# Side-chain swaps in a minibinder against a bacterial HPt domain-containing protein

The target is an HPt domain-containing protein from bacteria.

Target sequence: MPTPDTTSPDRITVSIDRDLEDIVPIFLANRGKDVRTLRESLERKDFETIRMLGHRMKGDGGGYGFHTVSEIGGALELAAGRHDSPAIERLTHQLEDFLARVSVVYR

Starting binder sequence: MNEELLEIAQGLVDEVKESEKALKKLYKYKDKVLKSPKSSPDEKLVARYAMPFVEIYLAKNNN

Every binding outcome here is computed from a predicted structure, and nothing is measured.

## Trial 1

Q: What does Asn61→Phe, in the binder's third helix, do to the starting design?

A: It is expected to enhance affinity, and this variant becomes the working design. Neither the polar asparagine nor the aromatic phenylalanine keeps a steady contact with the target, so the contacts do not explain the gain.

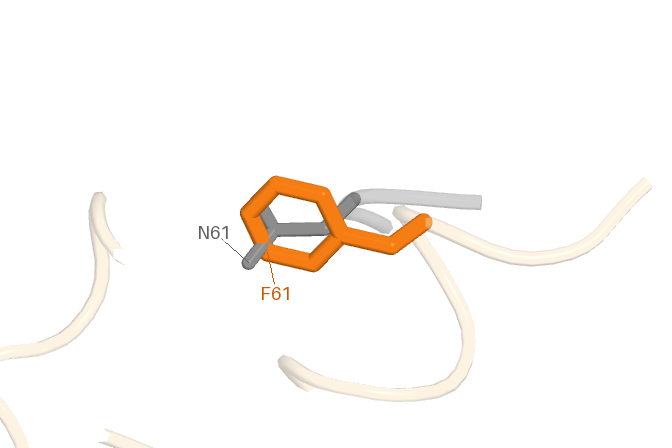
Asn61→Phe, with the old side chain gray and the new one orange; target residues, blue in close-ups, are too distant to appear here. The close-ups each come from a single predicted structure, whose polar contacts are dashed; a bond that most other predictions lack is treated as absent in the text.

## Trial 2

Q: How does the working design respond to Lys25→Met in helix 2?

A: The swap is expected to reduce affinity, so Lys25 stays. Lysine rests against the target's Asp22 and forms a salt bridge with it. Methionine spreads across target residues Asp19, Leu20, Glu21 and Asp22, but carries no charge. On such an acidic patch, broader nonpolar contact probably cannot make up for a lost polar interaction.

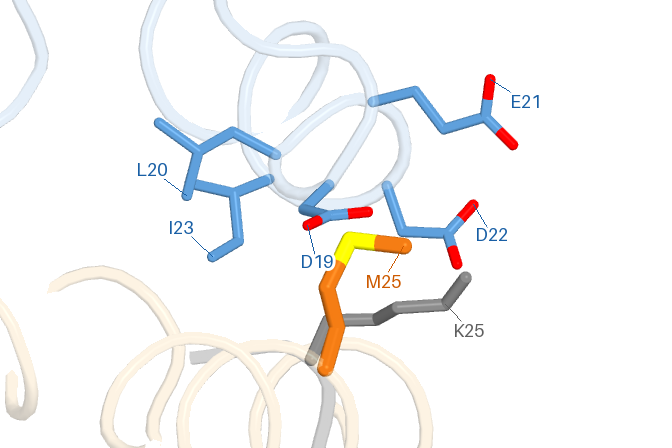
Lys25→Met beside target residues Asp19, Leu20, Glu21, Asp22 and Ile23.

## Trial 3

Q: What follows from Leu12→Glu in helix 1?

A: A large reduction in affinity is expected, and leucine is kept. Leu12 lies against the target's Asp60, Gly63 and Tyr64, with a backbone hydrogen bond to Tyr64. The glutamate variant cannot be placed reliably on the target. A likely reason is that it replaces a hydrophobic side chain with a negative charge next to the already negative Asp60.

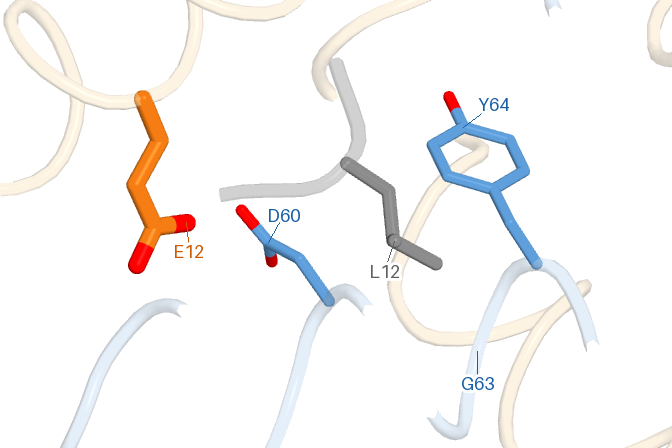
Leu12→Glu laid onto the earlier design's pose, with target residues Asp60, Gly63 and Tyr64.

## Trial 4

Q: Lys21→Arg exchanges one positive side chain for another in helix 2. How does it fare?

A: It is expected to reduce affinity sharply and is dropped. Lys21 touches the target's Asp22 and pairs with its charge, whereas the arginine variant has no dependable predicted binding position. Arginine could in principle form the same salt bridge, so its broader, flatter tip may be the difficulty, though the contacts do not show this.

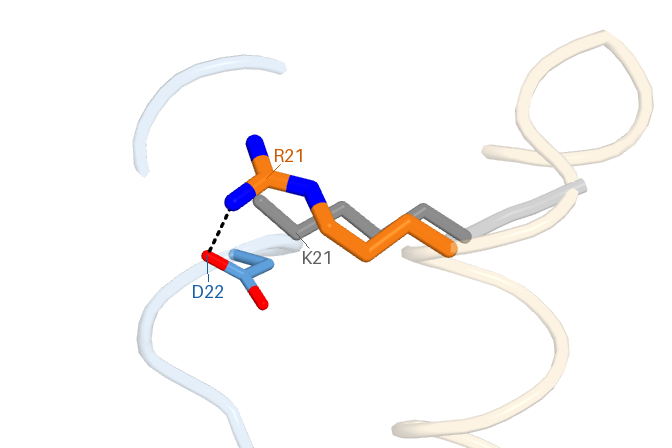
Lys21→Arg next to the target's Asp22.

## Trial 5

Q: What happens when Glu15→Asp shortens a helix 1 side chain by one carbon?

A: Predicted affinity is greatly reduced, so Glu15 remains. Glutamate lies along the target's Phe27, Asn30 and Tyr64, hydrogen bonds to Asn30 and forms a salt bridge with Arg31, despite the like charge of target Asp60 nearby. Aspartate retains these polar relationships but no longer touches the aromatic rings. The extra carbon seems to supply useful reach and packing.

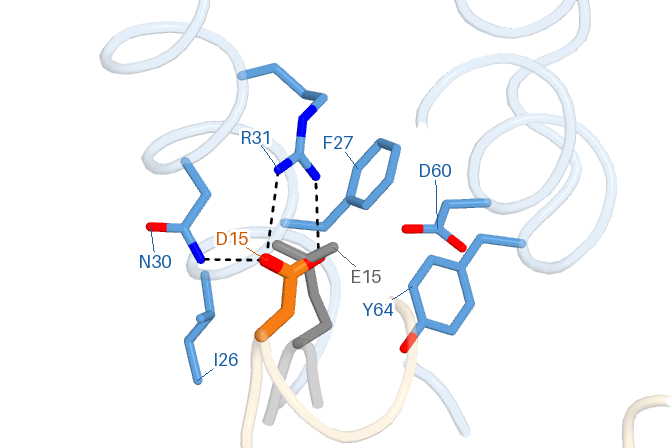
Glu15→Asp among target residues Phe27, Asn30, Arg31, Asp60 and Tyr64.

## Trial 6

Q: What is the effect of Tyr29→Ile in helix 2?

A: This swap is expected to reduce affinity substantially and is set aside. Tyr29 covers the target's Asp17, Asp19 and Leu20, where a strand leads into a loop. With isoleucine, the modelled complex is too uncertain to read. A smaller aliphatic side chain probably cannot span this partly polar, partly hydrophobic surface as tyrosine does.

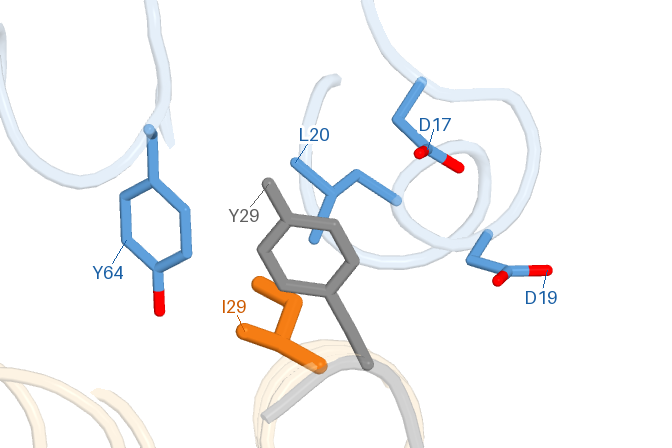
Tyr29→Ile laid onto the earlier design's pose, with target residues Asp17, Asp19, Leu20 and Tyr64.

## Trial 7

Q: How does Glu55→Leu, in helix 3, compare with the working design?

A: Affinity is expected to be much reduced, and Glu55 stays. The glutamate has no lasting contact with the target, yet the leucine variant yields no trustworthy arrangement of the two proteins. The contacts offer no explanation, although an effect on the binder's own fold is possible.

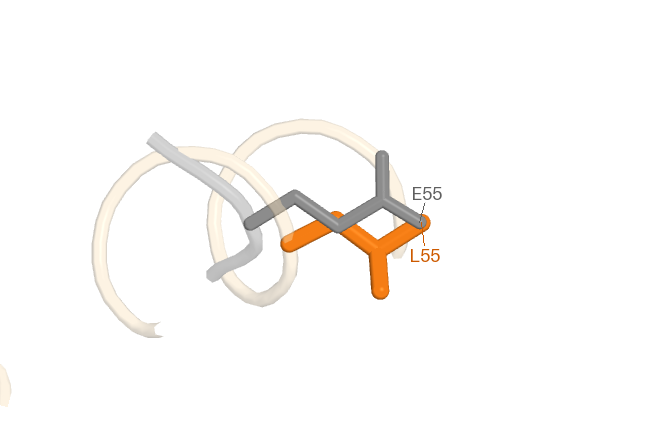
Glu55→Leu, with no target residue near enough to draw.

## Trial 8

Q: What does an aromatic ring do in helix 2, through Lys25→Phe?

A: It is expected to reduce affinity greatly, leaving the working design unchanged. Phenylalanine cannot reproduce lysine's salt bridge to the target's Asp22, and the variant's placement is uncertain. Taken with the methionine result, this suggests that a large nonpolar group is poorly suited to the acidic surface here.

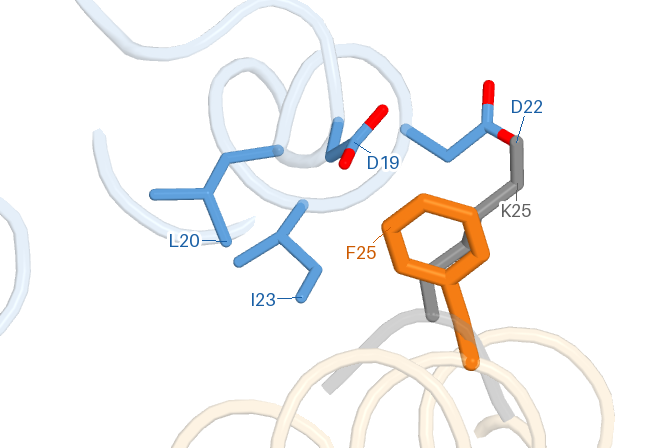
Lys25→Phe with target residues Asp19, Leu20, Asp22 and Ile23.

## Trial 9

Q: Val16→Ile adds a single carbon in helix 1. What is the result?

A: Expected affinity is reduced by a wide margin, so valine is retained. Val16 nestles against Ile23 and Ile26 on a target helix, while the isoleucine variant finds no convincing position. Both side chains are hydrophobic and branch close to the backbone, which points to limited room as the likely cause.

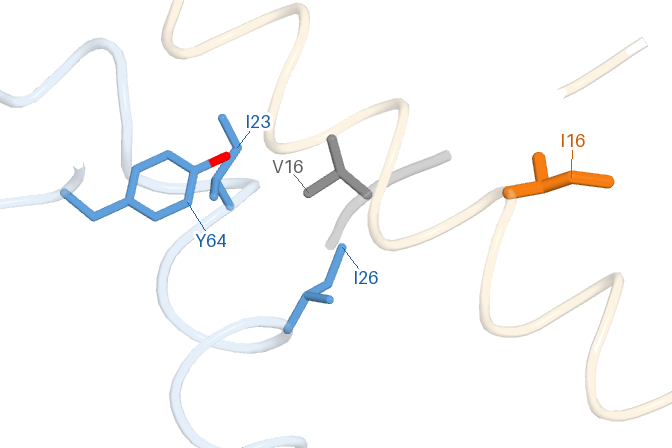
Val16→Ile laid onto the earlier design's pose, with target residues Ile23, Ile26 and Tyr64.

## Trial 10

Q: Where does Glu15→Thr, in helix 1, leave the design?

A: The swap is expected to reduce affinity severely and is not kept. Threonine lacks the charge that glutamate offers the target's Arg31, and it has less reach toward target Phe27 and Tyr64. The variant gives no reliable complex, so the importance of those losses is an inference.

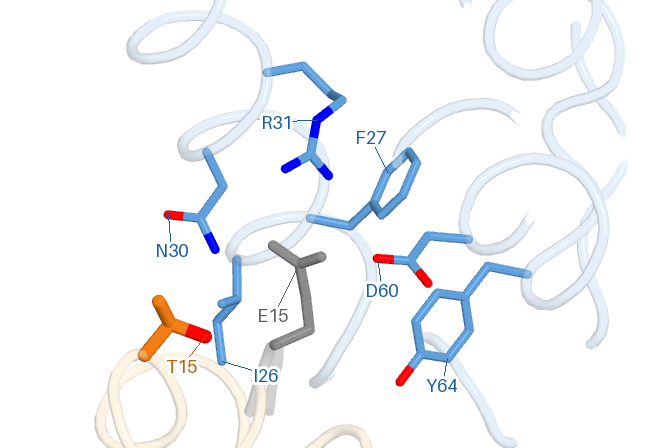
Glu15→Thr laid onto the earlier design's pose, with target residues Phe27, Asn30, Arg31, Asp60 and Tyr64.

## Trial 11

Q: What comes of Lys25→Ser, which puts a small polar residue in helix 2?

A: It is expected to enhance affinity greatly, and Ser25 joins Phe61 in the working design. Lysine's salt bridge to the target's Asp22 gives way to a hydrogen bond, and serine also settles against target Ile23. Unlike methionine or phenylalanine, it still gives Asp22 a polar partner, and its small size may let the helices fit together more closely.

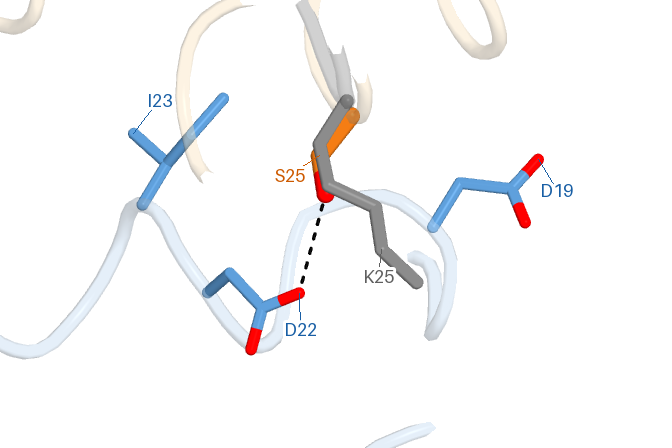
Lys25→Ser beside target residues Asp19, Asp22 and Ile23.

## Trial 12

Q: How does the updated working design take Val16→Trp in helix 1?

A: A steep reduction in affinity is expected, and Val16 stays. Tryptophan keeps valine's contacts with the target's Ile23 and Ile26, reaches Phe27 and hydrogen bonds to Tyr64. However, binder Glu15 stops packing against target Phe27 and Asn30, and binder Leu26 parts from target Tyr64. The large ring appears to gain its contacts at its neighbours' expense.

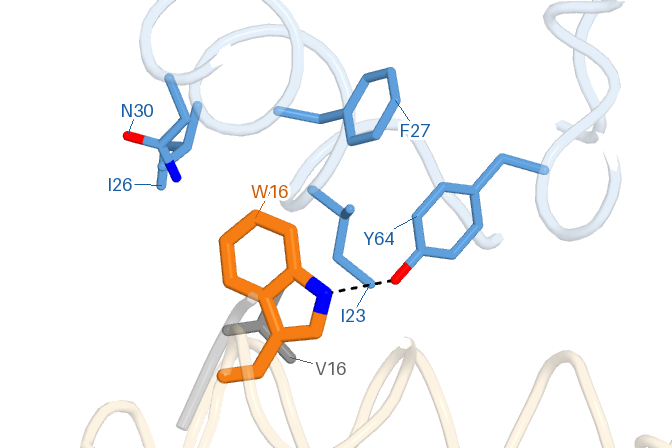
Val16→Trp among target residues Ile23, Ile26, Phe27, Asn30 and Tyr64.

## Trial 13

Q: And what about the smaller ring of Val16→Phe?

A: This too is expected to reduce affinity greatly and is discarded. Phenylalanine still meets the target's Ile23 and Ile26, but contacts change along helix 1. Binder Glu7 loses its hydrogen bond to target His55, binder Ile8 moves from target Gly59 to His55, and binder Leu12 leaves target Gly63. Binder Glu4 gains a salt bridge to target Arg51 but also nears the like charge of target Glu77. Extra bulk at position 16 plausibly unseats the helix.

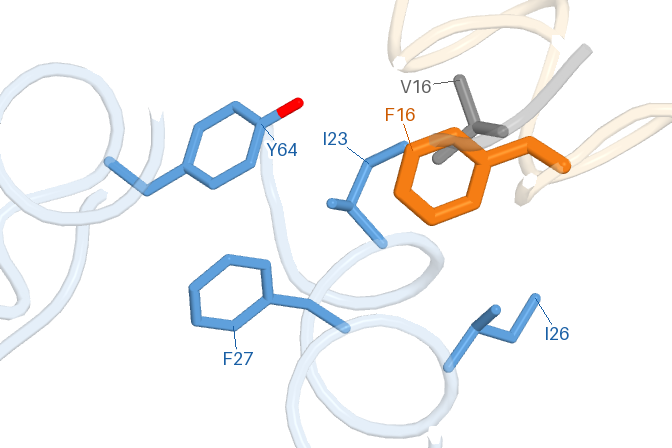
Val16→Phe with target residues Ile23, Ile26, Phe27 and Tyr64.

## Trial 14

Q: With Ser25 now in the binder, what does Glu15→Asp do?

A: Once more, a large reduction in affinity is expected, and glutamate is kept. Aspartate holds the polar links to the target's Asn30 and Arg31, touches Phe27 and adds a hydrogen bond to Tyr64, but gives up packing against Asn30 and Tyr64. Binder Glu7 loses its bond to target His55, while binder Leu12 loses its Gly63 contact and its backbone bond to Tyr64 on the target.

New contacts form from binder Glu4, Tyr29 and Asp42 to target His55, Gly63 and Gly62, respectively. The binder seems to shift to accommodate the shorter side chain, at a net cost.

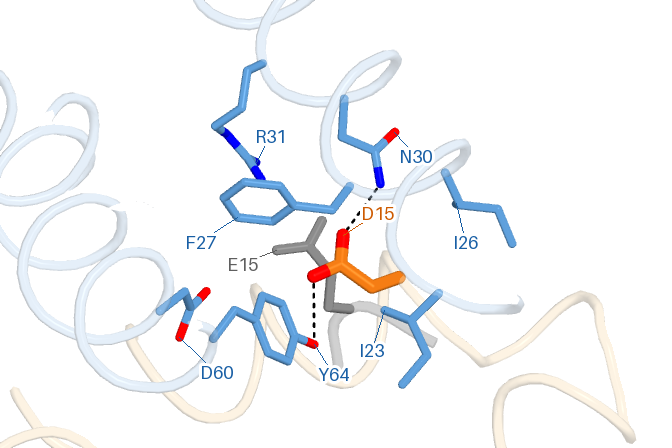
Glu15→Asp surrounded by target residues including Phe27, Asn30, Arg31, Asp60 and Tyr64.

## Trial 15

Q: How does Lys32→Arg in helix 2 turn out?

A: Affinity is expected to stay about the same, so the working design keeps Lys32. Either side chain forms salt bridges with the target's Asp17 and Asp19. Positive charge appears to matter more than shape here, in contrast to binder position 21.

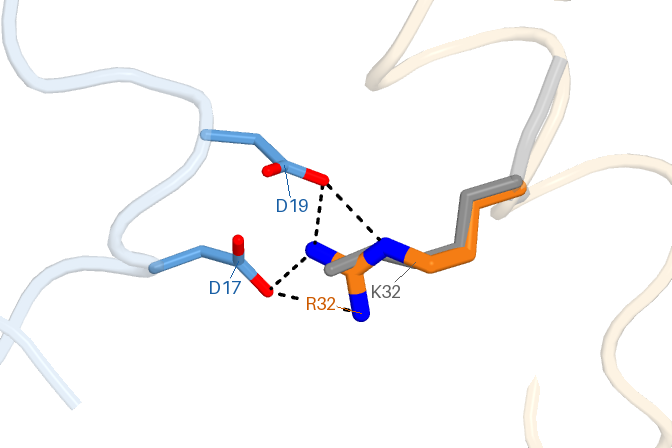
Lys32→Arg facing target residues Asp17 and Asp19.

## Trial 16

Q: What results from Lys30→Met, also in helix 2?

A: Enhanced affinity is expected, and Met30 is carried forward. Lysine only grazes the target's Gly63, and methionine makes no persistent target contact. Removing the charge might benefit the binder's own packing, but the interface contacts leave the gain unexplained.

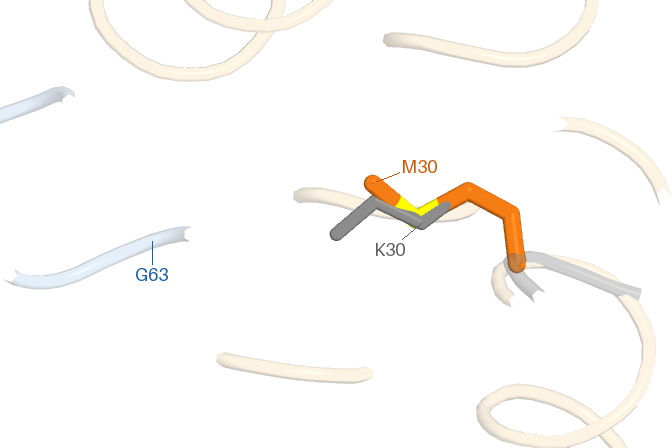
Lys30→Met near the target's Gly63.

## Trial 17

Q: What does Tyr29→Leu do in the same helix?

A: It is expected to reduce affinity, so Tyr29 stays. Leucine preserves the hydrophobic contact with the target's Leu20 but misses Asp17 and Asp19, and binder Val16 slips away from target Ile26. As with isoleucine, the result suggests that this site favors the breadth of tyrosine's ring.

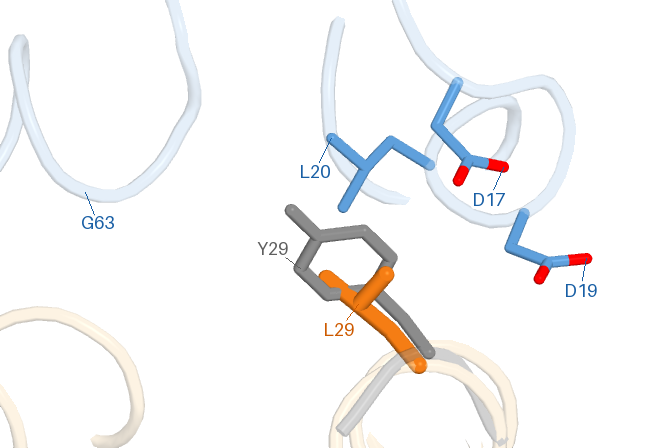
Tyr29→Leu with target residues Asp17, Asp19, Leu20 and Gly63.

## Trial 18

Q: Glu7→Gly removes a side chain from helix 1. What follows?

A: Expected affinity is essentially unchanged, and Glu7 is retained. Glutamate hydrogen bonds to the target's His55, whereas glycine has no steady partner. That bond probably contributes little, since a polar contact can do no more than replace bonds to water.

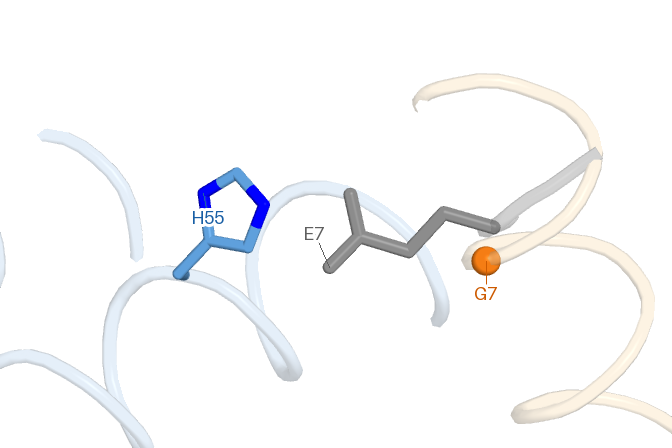
Glu7→Gly beside the target's His55.

## What the predictions favor

The best design overall carries Asn61→Phe + Lys25→Ser + Lys30→Met, which together are expected to enhance affinity greatly over the start.

Final binder sequence: MNEELLEIAQGLVDEVKESEKALKSLYKYMDKVLKSPKSSPDEKLVARYAMPFVEIYLAKFNN

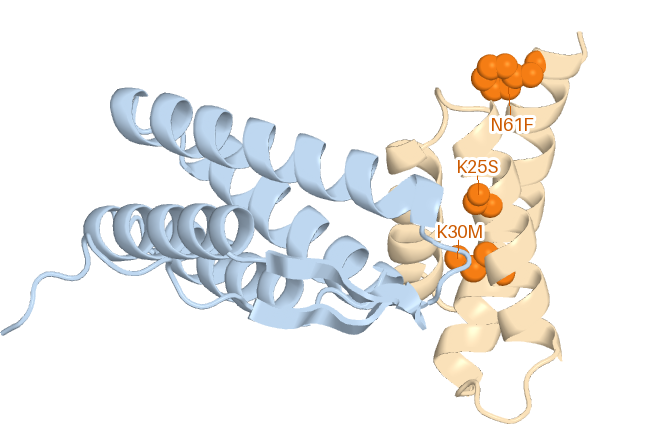
The whole final complex, with the target pale blue, the binder pale orange and the side chains that differ from the start as orange spheres.

On binder helix 1, the predictions favor hydrophobic Leu12 against target Gly63 and Tyr64, and compact Val16 against target Ile23 and Ile26. Between them, glutamate at position 15 has the length to pack along target Phe27 and Tyr64 while bonding to Asn30 and Arg31.

On binder helix 2, they favor small, polar Ser25 beside target Asp22 and Ile23, and the broad Tyr29 across target Asp17, Asp19 and Leu20. Positive binder residues complement this acidic stretch: Lys21 pairs with Asp22, Lys28 with Asp19, and lysine or arginine at position 32 with Asp17 and Asp19. Binder Met30, Glu55 and Phe61 are also preferred, for reasons the contacts do not reveal.

The predictions argue against giving the binder a negative charge at position 12, a shorter side chain at 15, anything bulkier than valine at 16, arginine at 21, a large nonpolar group at 25 or an aliphatic replacement at 29.